Biochemist: The target is a bacterial DDE-type integrase/transposase/recombinase, possibly just one domain of it.

Target sequence: MSAAPDNCPVDLVERDFCVDAPNRLWVADITYIPTRAGWVYASFVLDAYTREIVGWQITNHMRTSLAKDALDMALSARLRAGEDVSGLIHHSDRGVQYRSVVYGETLAQSQVIASVGSRGDS

Starting nanobody: QVQLQESGGGLEQPGGSLRLSCATSGVSVRTYNIGWYRQAPGKQRELVATFIKYGIIIYADFVEGRFTISRDNAKNTVYLQMNGLRPEDTAVYYCHAGKLDSSTGEPTDYWGQGTQVTVSS

Here is the predicted structure of the unmutated complex.
Amino acid sequence: MSAAPDNCPVDLVERDFCVDAPNRLWVADITYIPTRAGWVYASFVLDAYTREIVGWQITNHMRTSLAKDALDMALSARLRAGEDVSGLIHHSDRGVQYRSVVYGETLAQSQVIASVGSRGDS
Amino acid sequence: QVQLQESGGGLEQPGGSLRLSCATSGVSVRTYNIGWYRQAPGKQRELVATFIKYGIIIYADFVEGRFTISRDNAKNTVYLQMNGLRPEDTAVYYCHAGKLDSSTGEPTDYWGQGTQVTVSS
């Protein structure tokens, strides 16, 4: 029988993010936060195993590099720690910033595998 | 239908404590960002603390470790424990639930009616 199938990490999305080590699966998302200065947007990259934010960016304008800044932070931190991210899966929804050419090139340069638009691939 | 009902506000002395509650219905605390904002008279509404997706918590800088956000998913309730209260914490505190459609960039948000917190001088 399975050893512990109900121990897989499950988030509020309908997909089962079941991983057994850090730097296997990153989940990226963008949200907005009303602040004292008005509305800001927060981009983050989360390690699905450790549940740590490994990269993030907050801007008061939602333009071009918002998602990429969070990704760059995460990748730079792993490089500084001597950790290999090749083969890591980066998952996001179908957000426009995650589907940009520049974002995809950044993932490819680090040998990170993109998982995009997988709603309905259950 | 979405409802956010705040409670727990009141009058307190400096250094005192209050615990705010936000009972939610019609939104999942797992799906929406749910948290606390405040608005003092004549000022813009500002973030205090919020959960965002994946259990991430964001605090405004002025909180300085004095407030703690928590939640009870079985009761669909989000709490704000406020310690070390100061007169400048006097404001109406609003529960907020929101999400951003990352495909279209369209926000959806709901606000409660607010609960008054008053810290005497």

What is the site like?

Structural biologist: It centres on the target's strands, including V27, D29 through P34, Y41, F44 and L46, with D93 in a loop and Q97 in a helix. All the structures and outcomes here are computed, not measured.

Biochemist: How would you characterise the impact of T31->V, in the binder's CDR1, on the bound state?

Structural biologist: It is predicted to be essentially unaltered. Neither threonine nor valine makes a lasting target contact here. Binder Y54 gains a contact with target D29, but the starting design remains the running best.

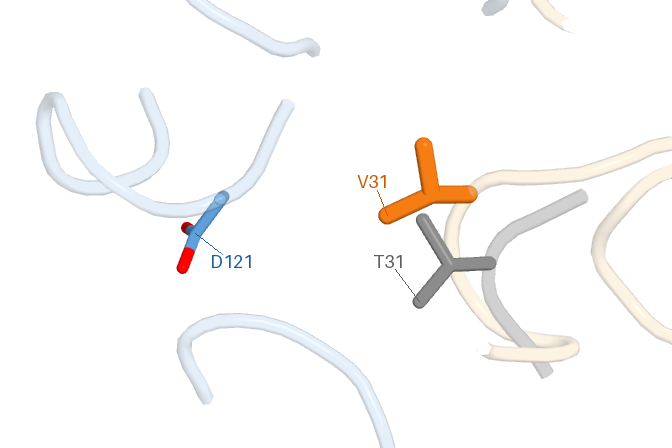
T31->V is shown with target D121, the old binder overlaid on the new pose, with the old side chain gray, the new one orange and target residues blue. The close-ups each come from a single predicted structure, whose polar contacts are dashed; the description keeps to bonds found in a majority of the models.

Biochemist: Could D109->R in CDR3 weaken the interaction?

Structural biologist: Yes, weaker binding is predicted. The aspartate lies against target Y32 and hydrogen-bonds to it, whereas the mutant cannot be placed reliably. A longer, positive side chain probably cannot reproduce that arrangement.

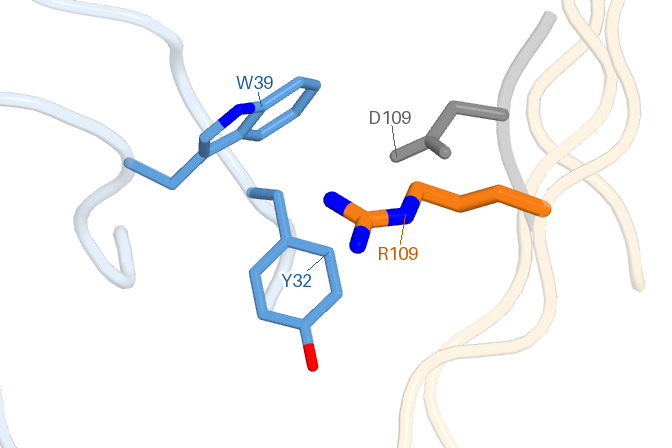
D109->R is shown with target Y32 and W39.

Biochemist: How does Y54->D in CDR2 compare with the running best in affinity?

Structural biologist: Its predicted affinity falls short. The tyrosine covers target V27, F44 and L46, and no dependable pose emerges with aspartate. A small charged group is presumably a poor partner for that hydrophobic patch.

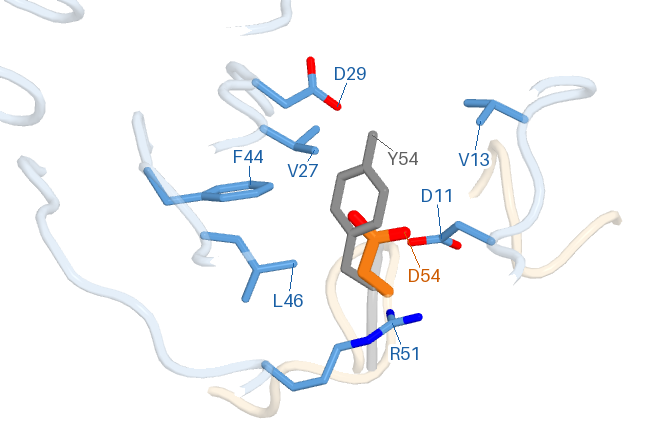
Y54->D is overlaid on the earlier pose, with target residues including V27, D29, F44 and L46.

Biochemist: Is L100->E in CDR3 something I'd regret ordering?

Structural biologist: Probably, as modelled binding gets worse. Leucine nestles among target I30, T31, Y32 and Y41. The mutant's placement is uncertain, perhaps because burying a carboxylate there costs too much.

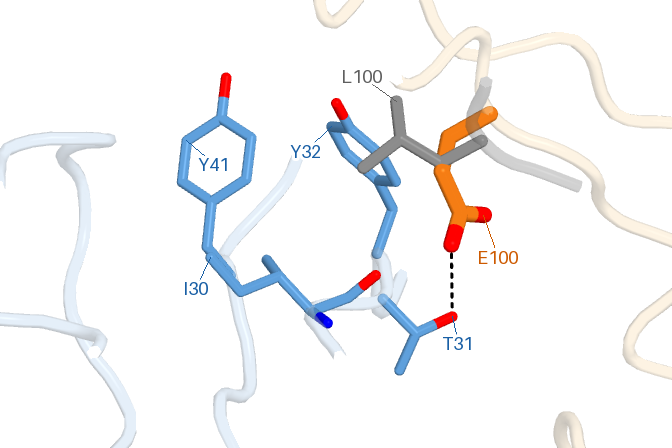
L100->E is shown with target I30, T31, Y32 and Y41.

Biochemist: What is the net effect of L100->Y?

Structural biologist: A net loss in predicted binding, with no convincing pose. The niche around the leucine may be too tight for a rigid aromatic ring.

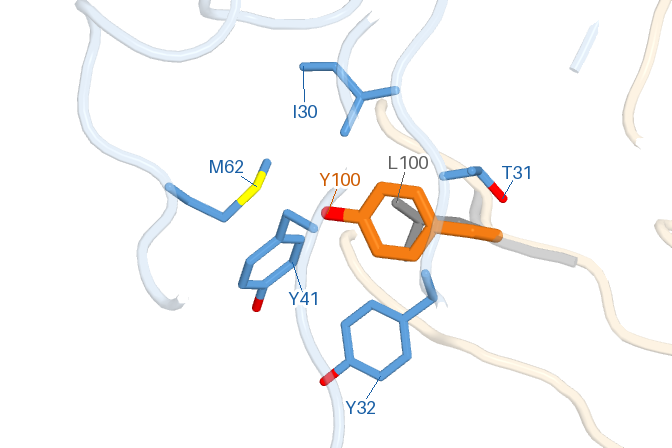
L100->Y is shown with target I30, T31, Y32, Y41 and M62.

Biochemist: Tell me whether Y54->P affects binding.

Structural biologist: It seems to: computed binding weakens, and the binder has no clear placement. Proline removes the aromatic ring from the target's hydrophobic patch and may also distort CDR2.

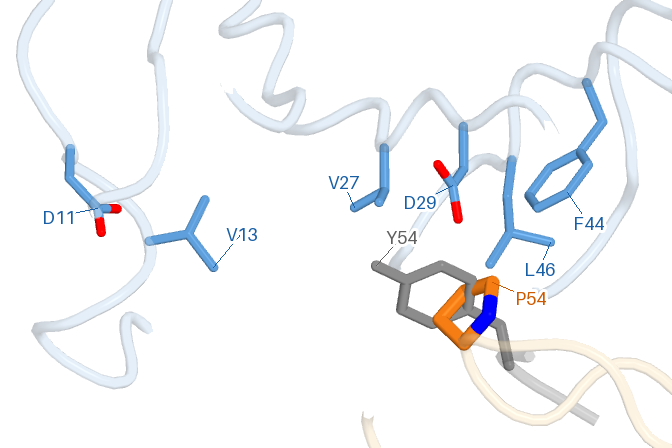
Y54->P is shown with target residues including V27, F44 and L46.

Biochemist: What does I56->D in CDR2 do to the bound state?

Structural biologist: It is predicted to destabilise it. Isoleucine rests on target F44, L46 and I53, all nonpolar. The mutant has no trustworthy pose, plausibly because aspartate would shed water there without finding a polar partner.

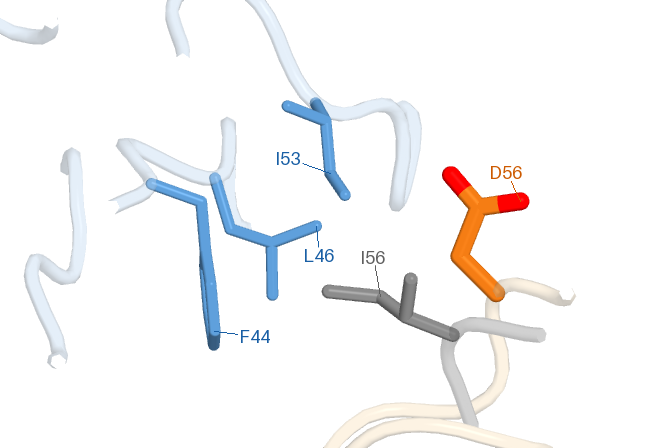
I56->D is shown with target F44, L46 and I53.

Biochemist: Could G98->Y in CDR3 weaken the interaction?

Structural biologist: Yes, it is expected to. Glycine only grazes target Y32, yet the mutant cannot be positioned with confidence. There may be no room for a ring, or the loop may need glycine's backbone freedom.

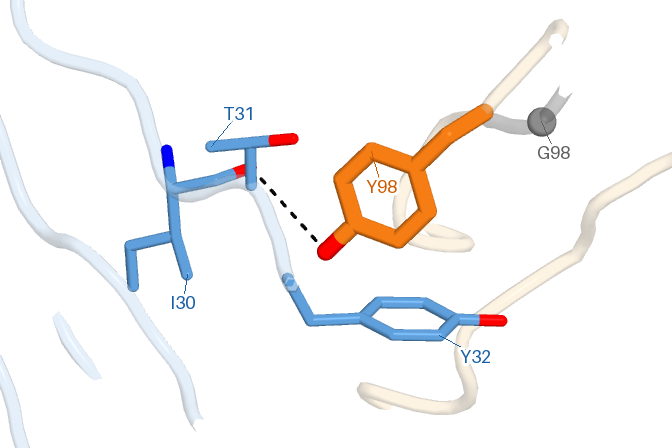
G98->Y is shown with target I30, T31 and Y32.

Biochemist: How does K99->W, next along CDR3, compare with the running best?

Structural biologist: It is predicted to outperform it by far, and becomes the running best. Both lysine and tryptophan merely brush target Y32, so direct contact doesn't explain the gain. Elsewhere, binder Y54 now touches and hydrogen-bonds to target D29, and binder G105 makes a backbone hydrogen bond to target Y41. Tryptophan may help indirectly, by shaping the loop.

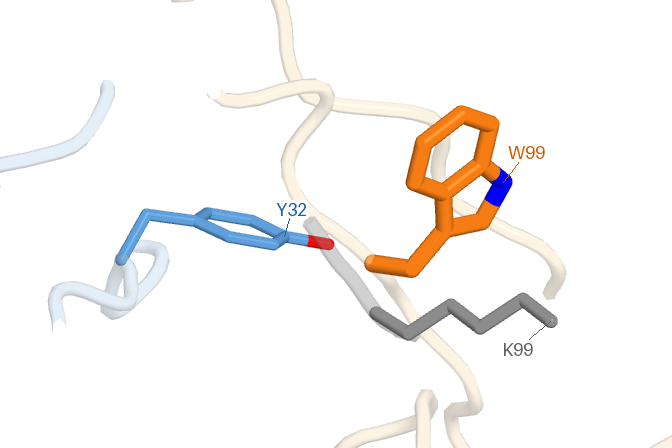
K99->W is shown with target Y32.

Biochemist: With W99 in place, would I regret ordering S102->R in CDR3?

Structural biologist: No, predicted binding improves, and this edit is carried forward too. In the running best, serine hardly reaches target M62 and D93. Arginine forms salt bridges with target D29 and D93, lies against I30 and hydrogen-bonds to Q97. Its length and polar tip appear to suit this acidic corner.

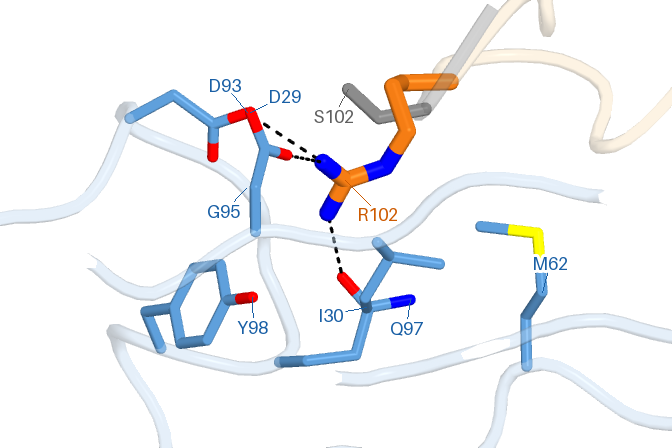
S102->R is shown with target residues including D29, I30, D93 and Q97.

Biochemist: What is the net effect of adding Y54->V to that double mutant?

Structural biologist: A large predicted loss. Tyrosine contacts target V27, D29 and F44, with a hydrogen bond to D29 and a backbone hydrogen bond to R51. Valine keeps only a contact with D29. A few contacts appear elsewhere, but others vanish, including binder I56 with target L46 and binder H96 with target P34. Hydrophobicity without the ring's reach seems insufficient.

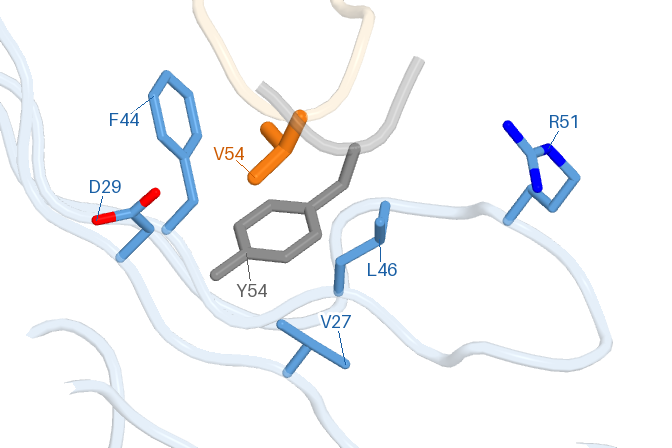
Y54->V is shown with target V27, D29, F44, L46 and R51.

Biochemist: Tell me whether G105->Q in CDR3 affects binding.

Structural biologist: It seems to: modelled binding weakens sharply. Glutamine touches target M62 and hydrogen-bonds to Q97, but glycine's backbone bond to target Y41 is gone. That bond, or the loop shape behind it, apparently matters more than the new contacts.

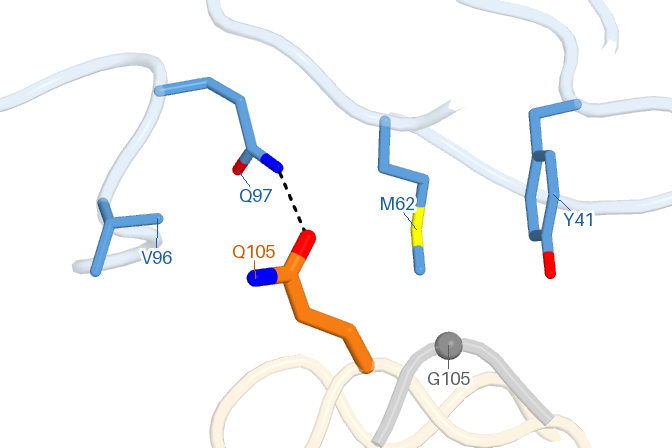
G105->Q is shown with target Y41, M62, V96 and Q97.

Biochemist: How would you characterise the impact of N33->Q in CDR1?

Structural biologist: The modelled bound state is destabilised. Both amides hydrogen-bond to target T31 and the backbone of Y32, and glutamine even adds packing against Y32. The contacts don't account for the loss.

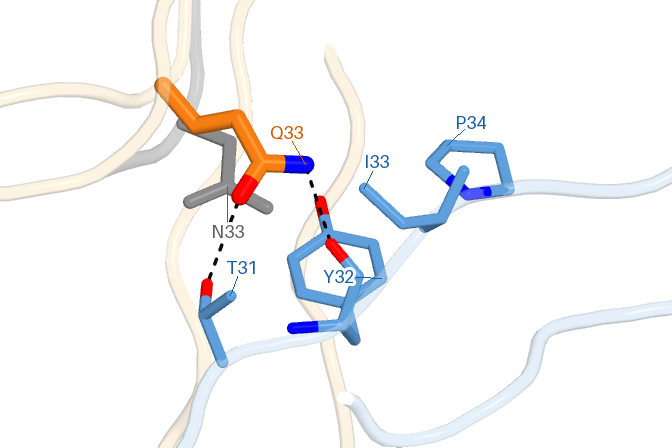
N33->Q is shown with target T31, Y32, I33 and P34.

Biochemist: Could G98->V weaken the interaction?

Structural biologist: Yes, the prediction is far weaker binding, with no reliable pose. As with tyrosine here, crowding near target Y32 or strain in the loop could be responsible. A residue with little contact can still be hard to replace.

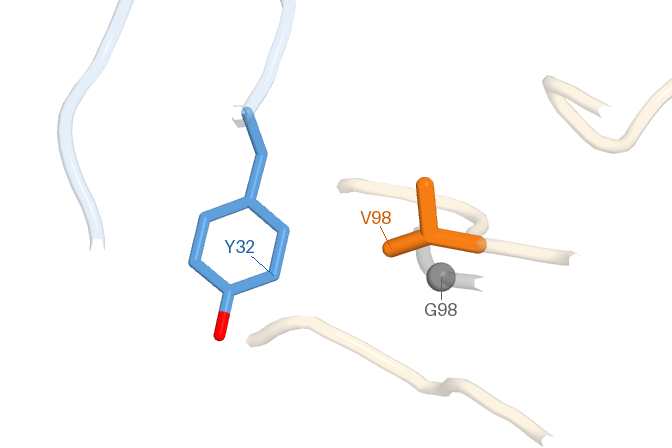
G98->V is shown with target Y32.

Biochemist: How does L100->W compare with the running best in affinity?

Structural biologist: Its computed affinity falls far short. Leucine's fit against target I30, T31, Y32 and Y41 gives way to an uncertain placement. With glutamate and tyrosine also losing, I infer that this spot needs both nonpolar character and moderate size.

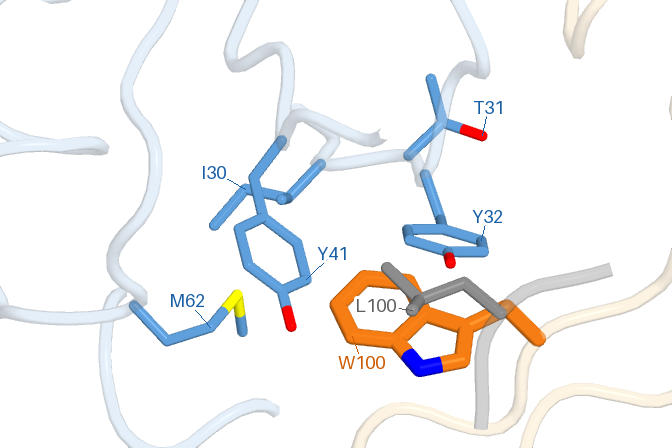
L100->W is shown with target I30, T31, Y32, Y41 and M62.

Biochemist: Is K53->R in CDR2 something I'd regret ordering?

Structural biologist: Not really; expected binding is about the same, so the running best keeps lysine. Either positive side chain forms the salt bridge with target D29, which probably explains the tolerance. Lysine's packing against D29 and binder Y54's hydrogen bond to it drop out, while binder L100 picks up target M62.

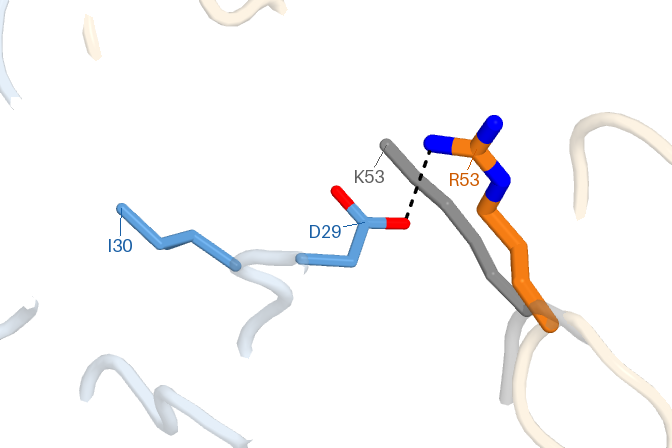
K53->R is shown with target D29 and I30.

Biochemist: What is the net effect of R102->Q?

Structural biologist: Essentially none is predicted, and arginine stays. Glutamine replaces the salt bridges with hydrogen bonds to target D29 and D93, and bonds to the backbone of I30, though no longer to Q97. Binder I58 gains contact with target I33, while binder Y54 loses its backbone bond to target R51. This suggests that the advantage over serine comes more from polar reach than from charge.

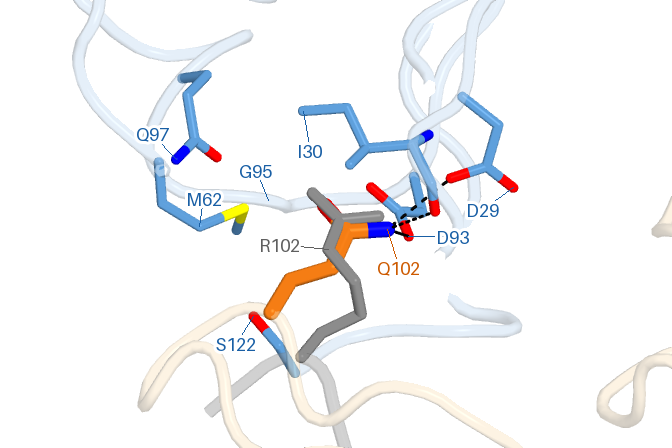
R102->Q is shown with target residues including D29, I30, D93 and Q97.

Biochemist: Which design comes out best overall?

Structural biologist: K99->W/S102->R, which is predicted to bind far better than the start, with moderate confidence in its modelled interface.

Final sequence: QVQLQESGGGLEQPGGSLRLSCATSGVSVRTYNIGWYRQAPGKQRELVATFIKYGIIIYADFVEGRFTISRDNAKNTVYLQMNGLRPEDTAVYYCHAGWLDRSTGEPTDYWGQGTQVTVSS

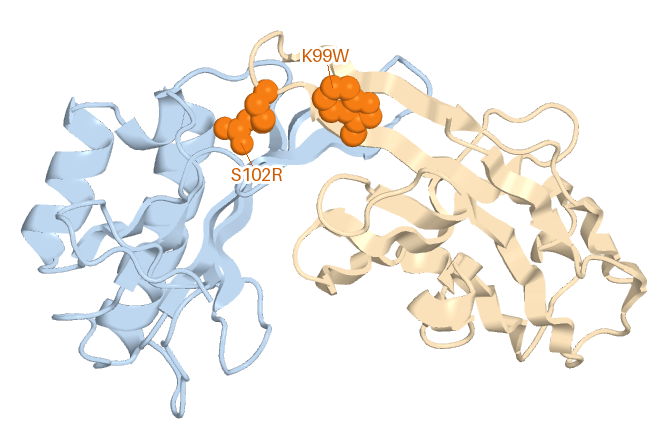
The final complex is shown with the target pale blue, the binder pale orange and the side chains from K99->W/S102->R as orange spheres.

Biochemist: So what does this target want from a binder?

Structural biologist: The predictions favor a close fit along the target strand around Y32. On the binder, that means a medium-sized aliphatic L100, hydrogen bonds from N33, D109 and the backbone of T108, and Y37 and H96 against target P34. They also favor nonpolar cover around target F44, supplied by the binder's aromatic Y54 and aliphatic I56.

For the target's acidic D29 and D93, they favor lysine or arginine at binder position 53 and a long hydrogen-bond donor, arginine or glutamine, at 102. Tryptophan at binder position 99 brings the largest predicted gain, apparently indirectly.

They argue against acidic residues at binder positions 54, 56 and 100, aromatic rings at 100, small replacements for Y54, charge reversal at 109 and lengthening N33. The binder's G98 and G105 are best left as glycine, since every replacement tried lowers predicted binding.